Fitting an antibody Fv to an anti-sigma factor antagonist

This site poses a mixed chemical problem: its helices and loops expose greasy side chains right beside charged and polar groups, so a binder has to cover the former without stranding the latter. The target is an anti-sigma factor antagonist from a Nitrospinota bacterium.

Target sequence: MKCETRKVGNVTIFGIVGDVVFSHLNEIRETIKKEMAEATTNKFLLDLTKVGMIDSAGVGFIVSVYKTVLSNKGSFALINPNEAVESVLQTVGLTRLFKVFESEDEAIKAI

Starting Fv: VH: QVQLQQSGTELVMPGASVKMSCKASGYSFTDAFIHWVKQRPGQGLEWIGSIFTFIGNTSHNEKFKGKATLTVDESSSTAYMQLSSLTSEDSAVYFCSRHSHDDGVLAYWGQGTSVTVSS VL: DIVLTQSPAILSVSPGERVSFSCRASQNVRENLHWYQQRTNESPRLIIKYVSTLESGIPSRFSGSGSGTDFTLSINSVESEDIADYYCQQFYNFLVTFGGGTKLELK

This is the structural model for those sequences.
Amino acid sequence: MKCETRKVGNVTIFGIVGDVVFSHLNEIRETIKKEMAEATTNKFLLDLTKVGMIDSAGVGFIVSVYKTVLSNKGSFALINPNEAVESVLQTVGLTRLFKVFESEDEAIKAI
Amino acid sequence: QVQLQQSGTELVMPGASVKMSCKASGYSFTDAFIHWVKQRPGQGLEWIGSIFTFIGNTSHNEKFKGKATLTVDESSSTAYMQLSSLTSEDSAVYFCSRHSHDDGVLAYWGQGTSVTVSS
Amino acid sequence: DIVLTQSPAILSVSPGERVSFSCRASQNVRENLHWYQQRTNESPRLIIKYVSTLESGIPSRFSGSGSGTDFTLSINSVESEDIADYYCQQFYNFLVTFGGGTKLELK
């Protein structure tokens, strides 16, 4: 499991590789917390292209990132979850709060 | 300090409805699942359903669809469960529980609400 | 639905003995298996989360192990305060299931 950070213009993109589950979240959480604290802009994308699954701890994590971004008056969206992950996001209602894009280019233009 | 305070004992007639509350304090109410769990005397734990307080979306144990209605009042940080068409089989202790903010597990539990349906 | 089957229904042990509780899932729940203690007339108390992670404030004599469909809770040396019912619980598929419970009692 790892989280790769990259920047495109004023947008920070967190690329997660592997499952967003309890056993993997401490490392991901610390990386994202550090990057958001050091960020000079307030636009963030979570790239789920290489994420296989998400559990209840993972859902809580996504909500916490969103709330942090919102509290700093920023923008947040997701990129390219697989069918299983998107089904979870729809079931818990998160797709009503922020957008999910199929590509990075669309996400960057929209936020 | 996270606390869940549940409403008091209910003595009700068959066929009636009852609405019980679970008031949360010591954390943000809108970032949690609130779960409801039934326990009949001498029996195990039975999950009724949950509500994601941020959105208001609910999930139910199929057995309790149509029996239990879950709601939230964000302004008072209170979750509610209403049980309808009560029978003696609904006599039980009902717990509310909240998952931990950091790990998504049912770490916080209310003290339970005892419901007795008179026969 | 994911069914959790706990065995045995009752464990009778002497103080100081090692005891193990079994929980089997009807489907692979990965790491989403948690253990609760419930003493008489009390609310459930989380003791082990995600198979093997000890909850803060829980004595180190408690441990958990297993994977996939077969899980174990262990108490290394039973104390009188451990007399309770023990439940496994899963939340893998966003529908919660509890096992039927195992009662721990002293001989």
């Amino acid at each position: 499991m790892k989280c790769e950070t990259r920047k495109v213009g004023n947008v920070t993109i967190f690329g997660i590789v592997g499952d967003v589950v309890f056993s993997h979240l401490n490392e991901i959480r610390e990386t994202i917390k550090k990057e958001m604290a050091e960020a000079t802009t307030n636009k963030f994308l979570l790239d789920l292209t290489k994420v296989g699954m998400i559990d209840s701890a993972g859902v809580g994590f996504i909500v916490s990132v969103y709330k942090t971004v919102l509290s700093n008056k920023g923008s947040f969206a997701l990129i390219n979850p697989n069918e299983a992950v998107e089904s979870v996001l729809q079931t818990v209602g998160l797709t009503r709060l922020f957008k999910v894009f199929e590509s990075e280019d669309e996400a960057i233009k929209a936020i | 300090q996270v606390q869940l305070q549940q409403s008091g004992t209910e003595l009700v007639m068959p066929g009636a409805s009852v609405k019980m509350s679970c008031k949360a304090s010591g954390y943000s109410f809108t970032d949690a699942f609130i779960h409801w769990v039934k326990q009949r005397p001498g029996q195990g734990l039975e999950w009724i359903g949950s509500i994601f307080t941020f959105i208001g979306n609910t999930s139910h144990n199929e057995k309790f669809k149509g029996k239990a209605t879950l709601t939230v009042d964000e302004s008072s940080s209170t979750a509610y469960m209403q049980l309808s068409s009560l029978t003696s089989e609904d006599s039980a202790v009902y717990f509310c529980s909240r998952h931990s903010h950091d790990d998504g597990v049912l770490a916080y539990w209310g003290q339970g609400t005892s419901v007795t349906v008179s026969s | 639905d994911i069914v959790l089957t706990q065995s045995p229904a009752i464990l009778s042990v002497s103080p100081g003995e090692r005891v193990s509780f079994s929980c089997r899932a009807s489907q692979n729940v990965r790491e989403n298996l948690h253990w609760y203690q419930q003493r008489t007339n009390e609310s459930p108390r989380l003791i082990i989360k995600y198979v093997s992670t000890l909850e803060s404030g829980i004595p180190s004599r408690f441990s958990g192990s297993g994977s996939g469909t077969d899980f174990t809770l262990s108490i290394n040396s039973v104390e009188s305060e451990d007399i309770a019912d023990y439940y496994c619980q899963q939340f893998y598929n966003f529908l919660v299931t509890f096992g039927g419970g195992t009662k721990l009692e002293l001989k």

All structures and binding effects here are computed, and however believable, none has been measured. Numbering is sequential along each chain. Antibody residues are marked VH or VL, and unmarked residues belong to the target.

Round 1 tries VL Y50G, in CDR-L2, where the tyrosine rests against Phe22. Predicted affinity decreases. Glycine hardly reaches Phe22, and the lost aromatic contact probably outweighs gains elsewhere, including a salt bridge from VL Arg30 to Asp19.

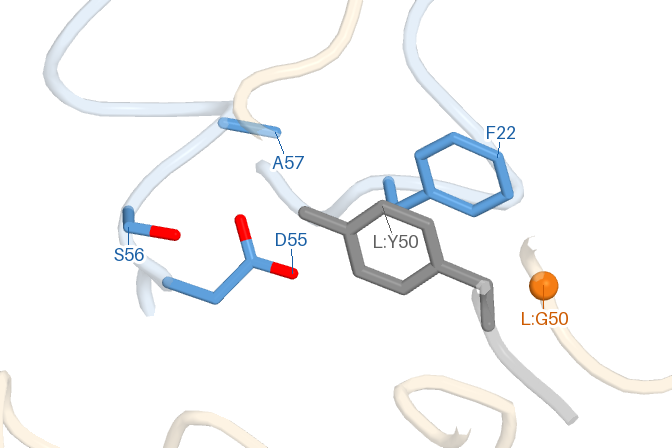
VL Y50G near Phe22 and Ser56, with the old side chain gray, the new one orange and target residues blue. Throughout, dashed lines are the polar contacts of just the one model drawn; the text goes by what most predictions agree on, which may be fewer bonds.

Round 2 combines VH F52W, I55L and G104R with VL N32R. VH Phe52 touches Val63 and Leu94, VH Ile55 meets Gly93, Arg96 and Leu97, the VH Gly104 backbone hydrogen-bonds to Ser56, and VL Asn32 grazes Asp55 and Ser56. Computed binding goes down sharply. No reliable pose emerges, so crowding by the larger side chains is only a guess.

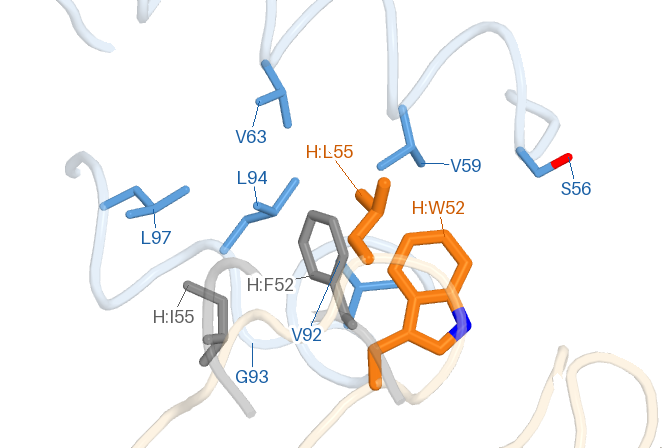
VH F52W and I55L near Val63, Leu94 and Leu97.

Round 3 pairs VH F54V, at a CDR-H2 ring touching Tyr66 and Leu97, with VL Y50I, beside Phe22. The pair underperforms in silico. The isoleucine keeps the Phe22 contact, but the valine loses Tyr66, and the VH Asp102 backbone loses its hydrogen bond to Arg29. Valine may be too short here, though either replacement could be responsible.

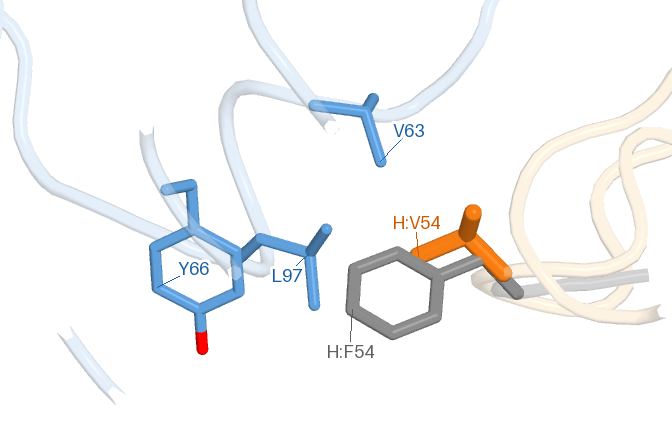
VH F54V near Val63, Tyr66 and Leu97.

Round 4 makes VH I55V, trimming the residue against Gly93, Arg96 and Leu97, and VL N32Y, enlarging the one that skims Asp55 and Ser56. Predicted affinity increases, making this the best design so far. The tyrosine contacts Met53 and hydrogen-bonds to Asp55. The valine gives up Arg96, while VH Phe54 gains Val63 and Leu94. Better coverage plausibly offsets lost backbone hydrogen bonds to Arg29 and Ser56, but the credit cannot be divided.

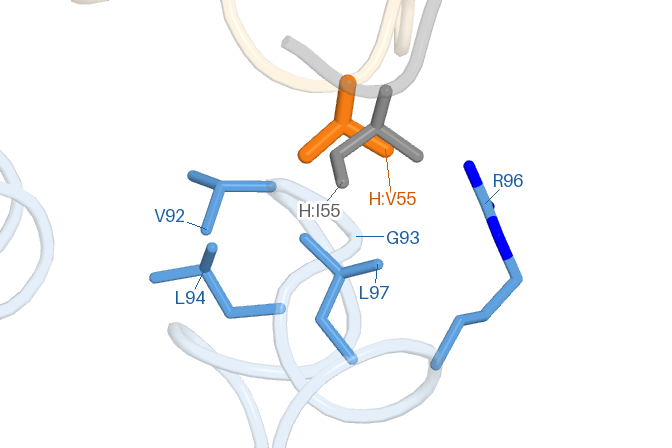
VH I55V near Gly93, Arg96 and Leu97.

Round 5 tests VH D103T, at a CDR-H3 aspartate lying against Phe22. Computed binding is essentially unchanged, and the aspartate stays. Threonine makes the same contact, suggesting that the charge is dispensable.

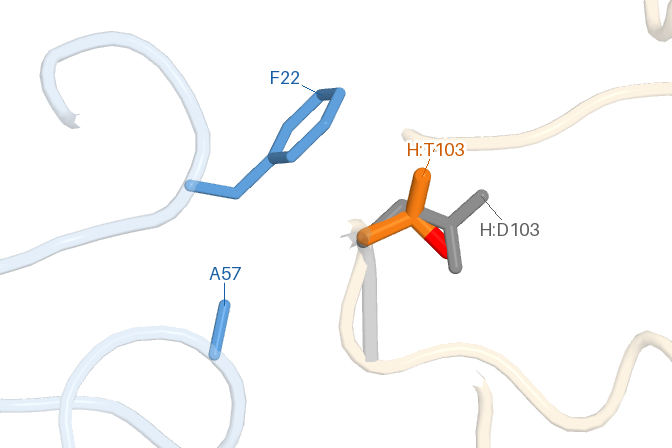
VH D103T near Phe22 and Ala57.

Round 6 brings VH G56S, N57H and H101L. VH Gly56 has no lasting contact, and VH His101 touches Gly60. VH Asn57 lies against Val92 and Gly93 and hydrogen-bonds to Arg96 and the Thr91 backbone. The predicted effect is positive, and all three are kept. The serine stays uninvolved, the new histidine keeps the Thr91 bond but loses the Arg96 one, and the leucine covers Ser56 as well as Gly60. Glycine leaves an exposed patch of helix that may suit leucine, though the replacements are not separated.

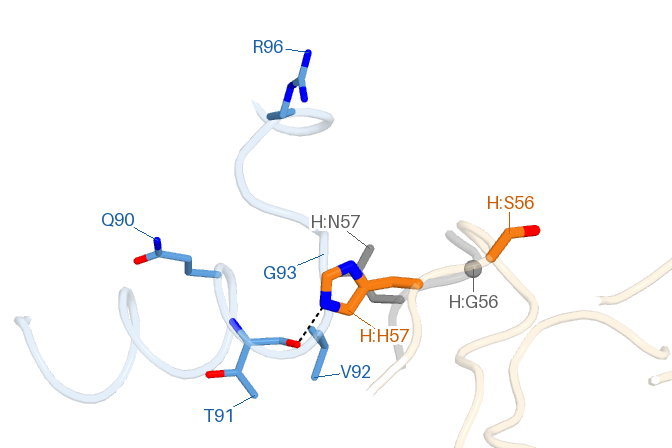
VH N57H and G56S near Thr91, Val92 and Arg96.

Round 7 applies VH L101Q to that leucine over Ser56 and Gly60. It is predicted to diminish binding. Glutamine leaves both and only brushes Arg29, which argues for a nonpolar side chain here.

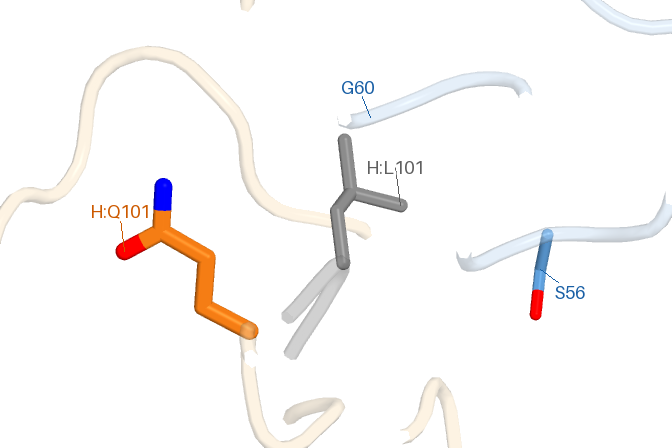
VH L101Q near Ser56 and Gly60.

Round 8 tries VH V105T and VL Y92L, neither position holding a consistent contact in the best design so far. Predicted affinity stays about level, and neither is adopted. The new residues do not engage the target either, which probably explains the indifference.

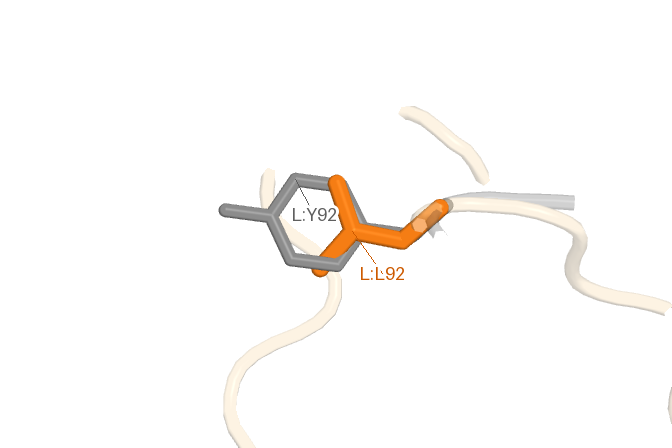
VL Y92L, with no target residue close enough to draw.

Round 9 joins VH D103R, next to Phe22, with VL F91Y, whose CDR-L3 ring sits on Ser56. Computed binding goes down. Both contacts fade, although VH Val55 gains a backbone hydrogen bond to Arg96. The long arginine or the added hydroxyl may fit poorly.

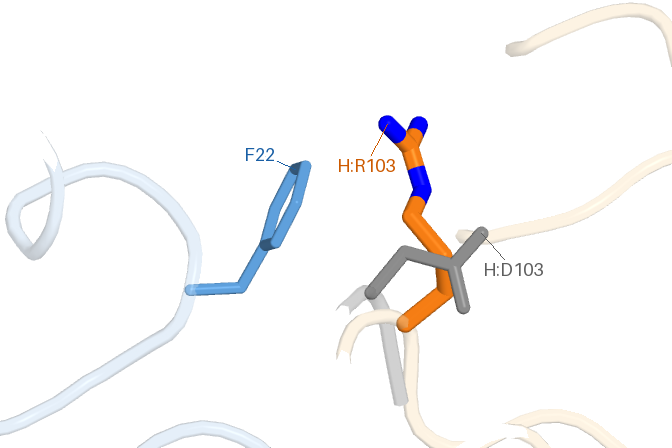
VH D103R near Phe22.

Round 10 revisits those positions with VH D103E and VL F91R and adds VH F54W, where phenylalanine now touches Val63, Tyr66, Lys67, Leu94 and Leu97. The predicted effect is negative. Tryptophan keeps the same partners, but the glutamate and arginine largely lose Phe22 and Ser56, and VH Phe52 and VL Phe94 lose Val59. The flexible, charged newcomers seem the likelier cause.

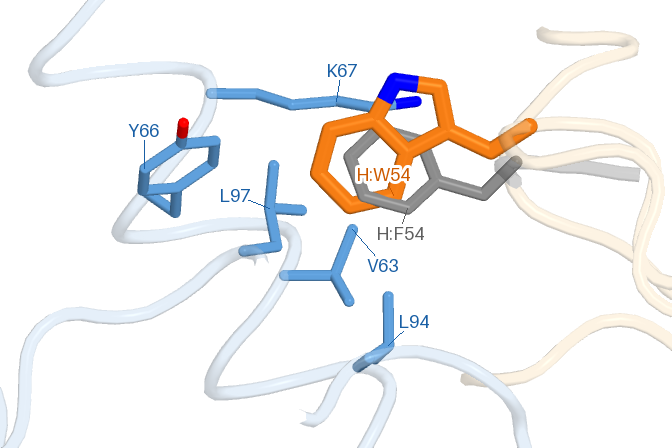
VH F54W near Val63, Tyr66, Lys67, Leu94 and Leu97.

Round 11 combines VH F54V, in that same patch, with VH L101N, over Ser56 and Gly60. The variant underperforms the best design so far in silico. Valine retains only Leu97, and asparagine just grazes Ala57. Both give up nonpolar coverage, a likely cost that echoes rounds 3 and 7.

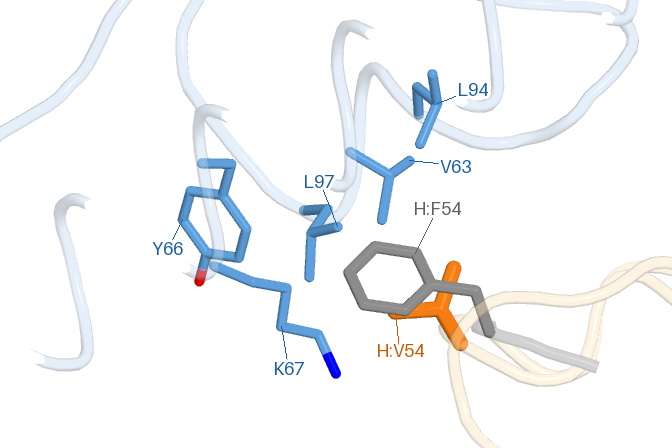
VH F54V near Val63, Tyr66, Lys67 and Leu97.

Round 12 makes VH F54W together with VL R30Y, Y32K and T53I. VH Phe54 occupies the patch around Tyr66, and VL Arg30 touches Met53 and forms a salt bridge with Asp19. VL Tyr32 contacts Met53 and hydrogen-bonds to Asp55, while VL Thr53 has no regular partner. The set is predicted to boost binding and is carried forward.

Tryptophan now reaches Leu70 in place of Leu94, the lysine forms a salt bridge with Asp55, and the isoleucine meets Phe22. VL Tyr30 holds no stable contact. Charge pairing and added nonpolar contact could both help, but tryptophan also appears in round 10, so it cannot claim the gain on this evidence.

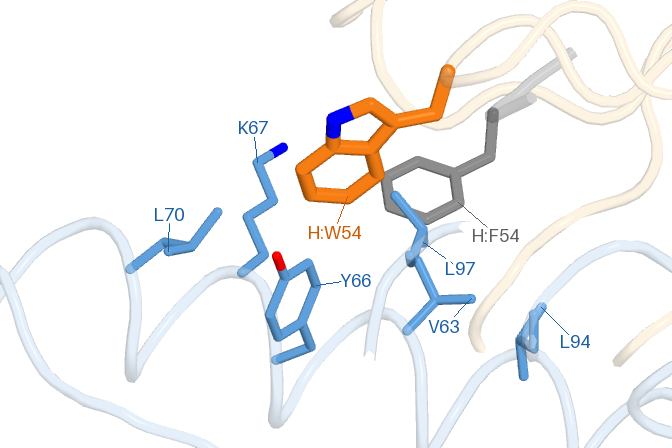
VH F54W near Tyr66, Leu70, Leu94 and Leu97.

Round 13 tries VH V55W, H57W and L101E. VH Val55 touches Arg96 and Leu97, with a backbone hydrogen bond to Arg96. VH His57 lies along Val92 and Gly93 and hydrogen-bonds to Thr91 and Arg96, and VH Leu101 covers Gly60. Predicted affinity decreases steeply. The pose shifts, both tryptophans lose Arg96, the glutamate leaves Gly60, and VH Asp103 ends up near the like-charged Asp55. Excess bulk and a misplaced charge are both plausible causes.

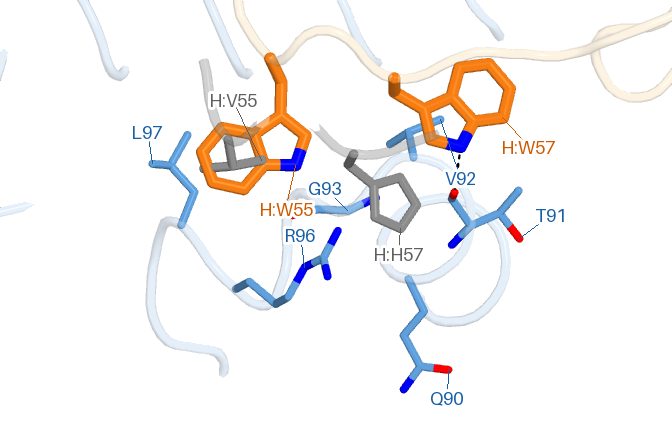
VH H57W and V55W near Thr91, Gly93, Arg96 and Leu97.

Round 14 tests VH H99L, at a CDR-H3 histidine with no persistent target contact in the best design so far. Computed binding goes up, and the leucine is retained. It makes no lasting contact either, and VH His57 loses its hydrogen bond to Arg96, so the contacts do not explain the gain.

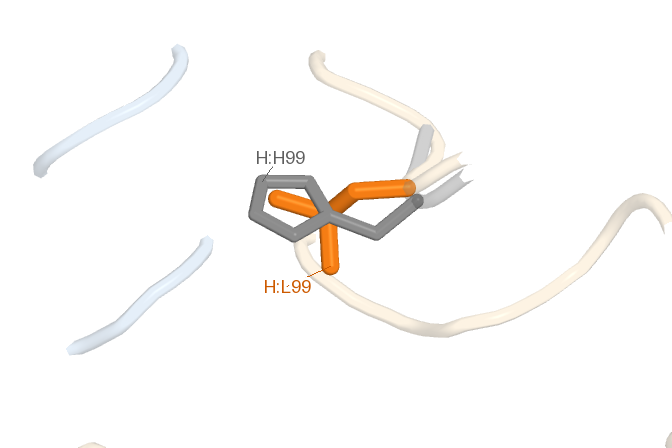
VH H99L, with no target residue near enough to show.

Round 15 combines VH F33P, S59A and D102L. In CDR-H1, VH Phe33 covers Val59 and Val63. VH Ser59 hydrogen-bonds to the Thr91 backbone, and the VH Asp102 backbone does so to Arg29. The predicted effect is strongly negative. The leucine keeps the Arg29 bond and adds side-chain contact, but proline loses both valines and alanine cannot supply the Thr91 bond. VH Ser28 and VH Asp31 also lose Lys67. The missing ring and hydroxyl are the likelier culprits, and proline may distort its loop.

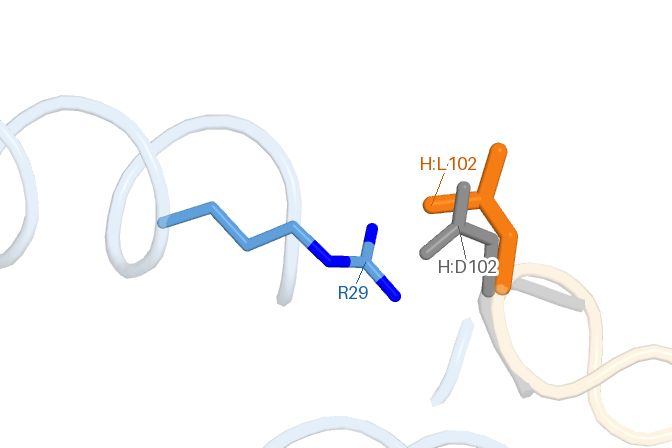
VH D102L near Arg29.

Round 16 makes VH F52A, at the ring resting against Leu94 and Leu97. The replacement is predicted to diminish binding. Alanine only skims Val92, and VH Trp54 picks up Leu94 while losing Tyr66, Lys67 and Leu70. The phenylalanine apparently both covers the leucines and holds its neighbor in position.

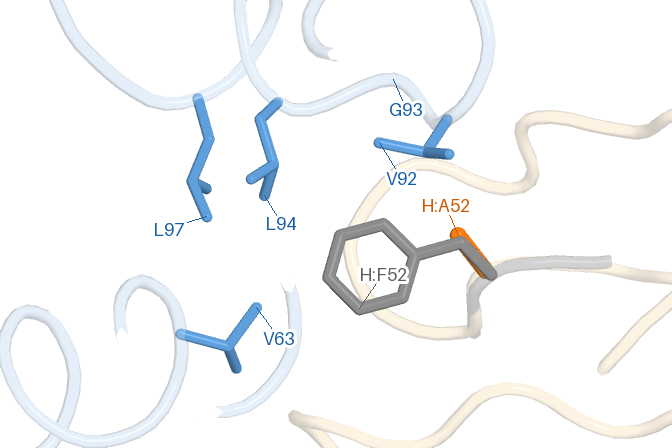
VH F52A near Val92, Leu94 and Leu97.

The best design overall comes from round 14. It carries VH F54W, I55V, G56S, N57H, H99L and H101L with VL R30Y, N32K and T53I, and it far outperforms the start in silico, with a confidently predicted interface.

Final Fv: VH: QVQLQQSGTELVMPGASVKMSCKASGYSFTDAFIHWVKQRPGQGLEWIGSIFTWVSHTSHNEKFKGKATLTVDESSSTAYMQLSSLTSEDSAVYFCSRLSLDDGVLAYWGQGTSVTVSS VL: DIVLTQSPAILSVSPGERVSFSCRASQNVYEKLHWYQQRTNESPRLIIKYVSILESGIPSRFSGSGSGTDFTLSINSVESEDIADYYCQQFYNFLVTFGGGTKLELK

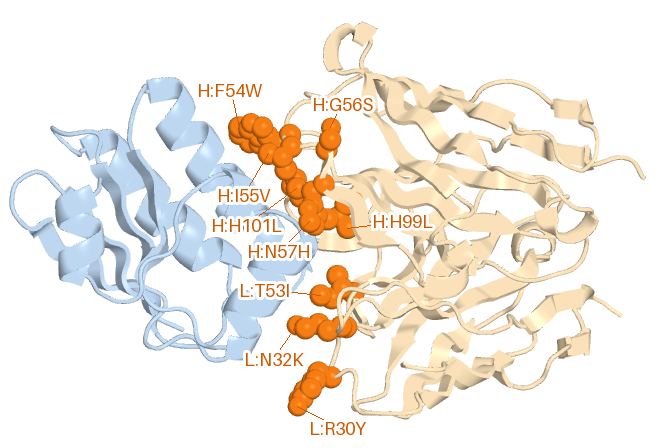
The whole final complex, with the target pale blue, the binder pale orange and side chains that differ from the start as orange spheres.

The predictions favor aromatic side chains over the hydrophobic helices: phenylalanine at VH 33 and VH 52, and phenylalanine or tryptophan at VH 54, together spanning Val59, Val63, Tyr66, Leu94 and Leu97. They also favor leucine at VH 101 over Gly60, leucine at VH 99 for unclear reasons, and a substantial side chain at VL 50 against Phe22. VL Phe91 covers Ser56, and VL Phe94, never varied, reaches Val88 and Val92.

Around the rim, the predictions favor matched polar partners, though the evidence comes from grouped replacements and modelled contacts: lysine or tyrosine at VL 32 for Asp55, VH His57 and VH Ser59 for the Thr91 backbone, and VH Asp31 for Lys67. They disfavor shrinking the central rings or putting polar residues at VH 101. More tentatively, they also argue against tryptophans at VH 55 and VH 57, long charged side chains at VH 103, and tyrosine or arginine at VL 91.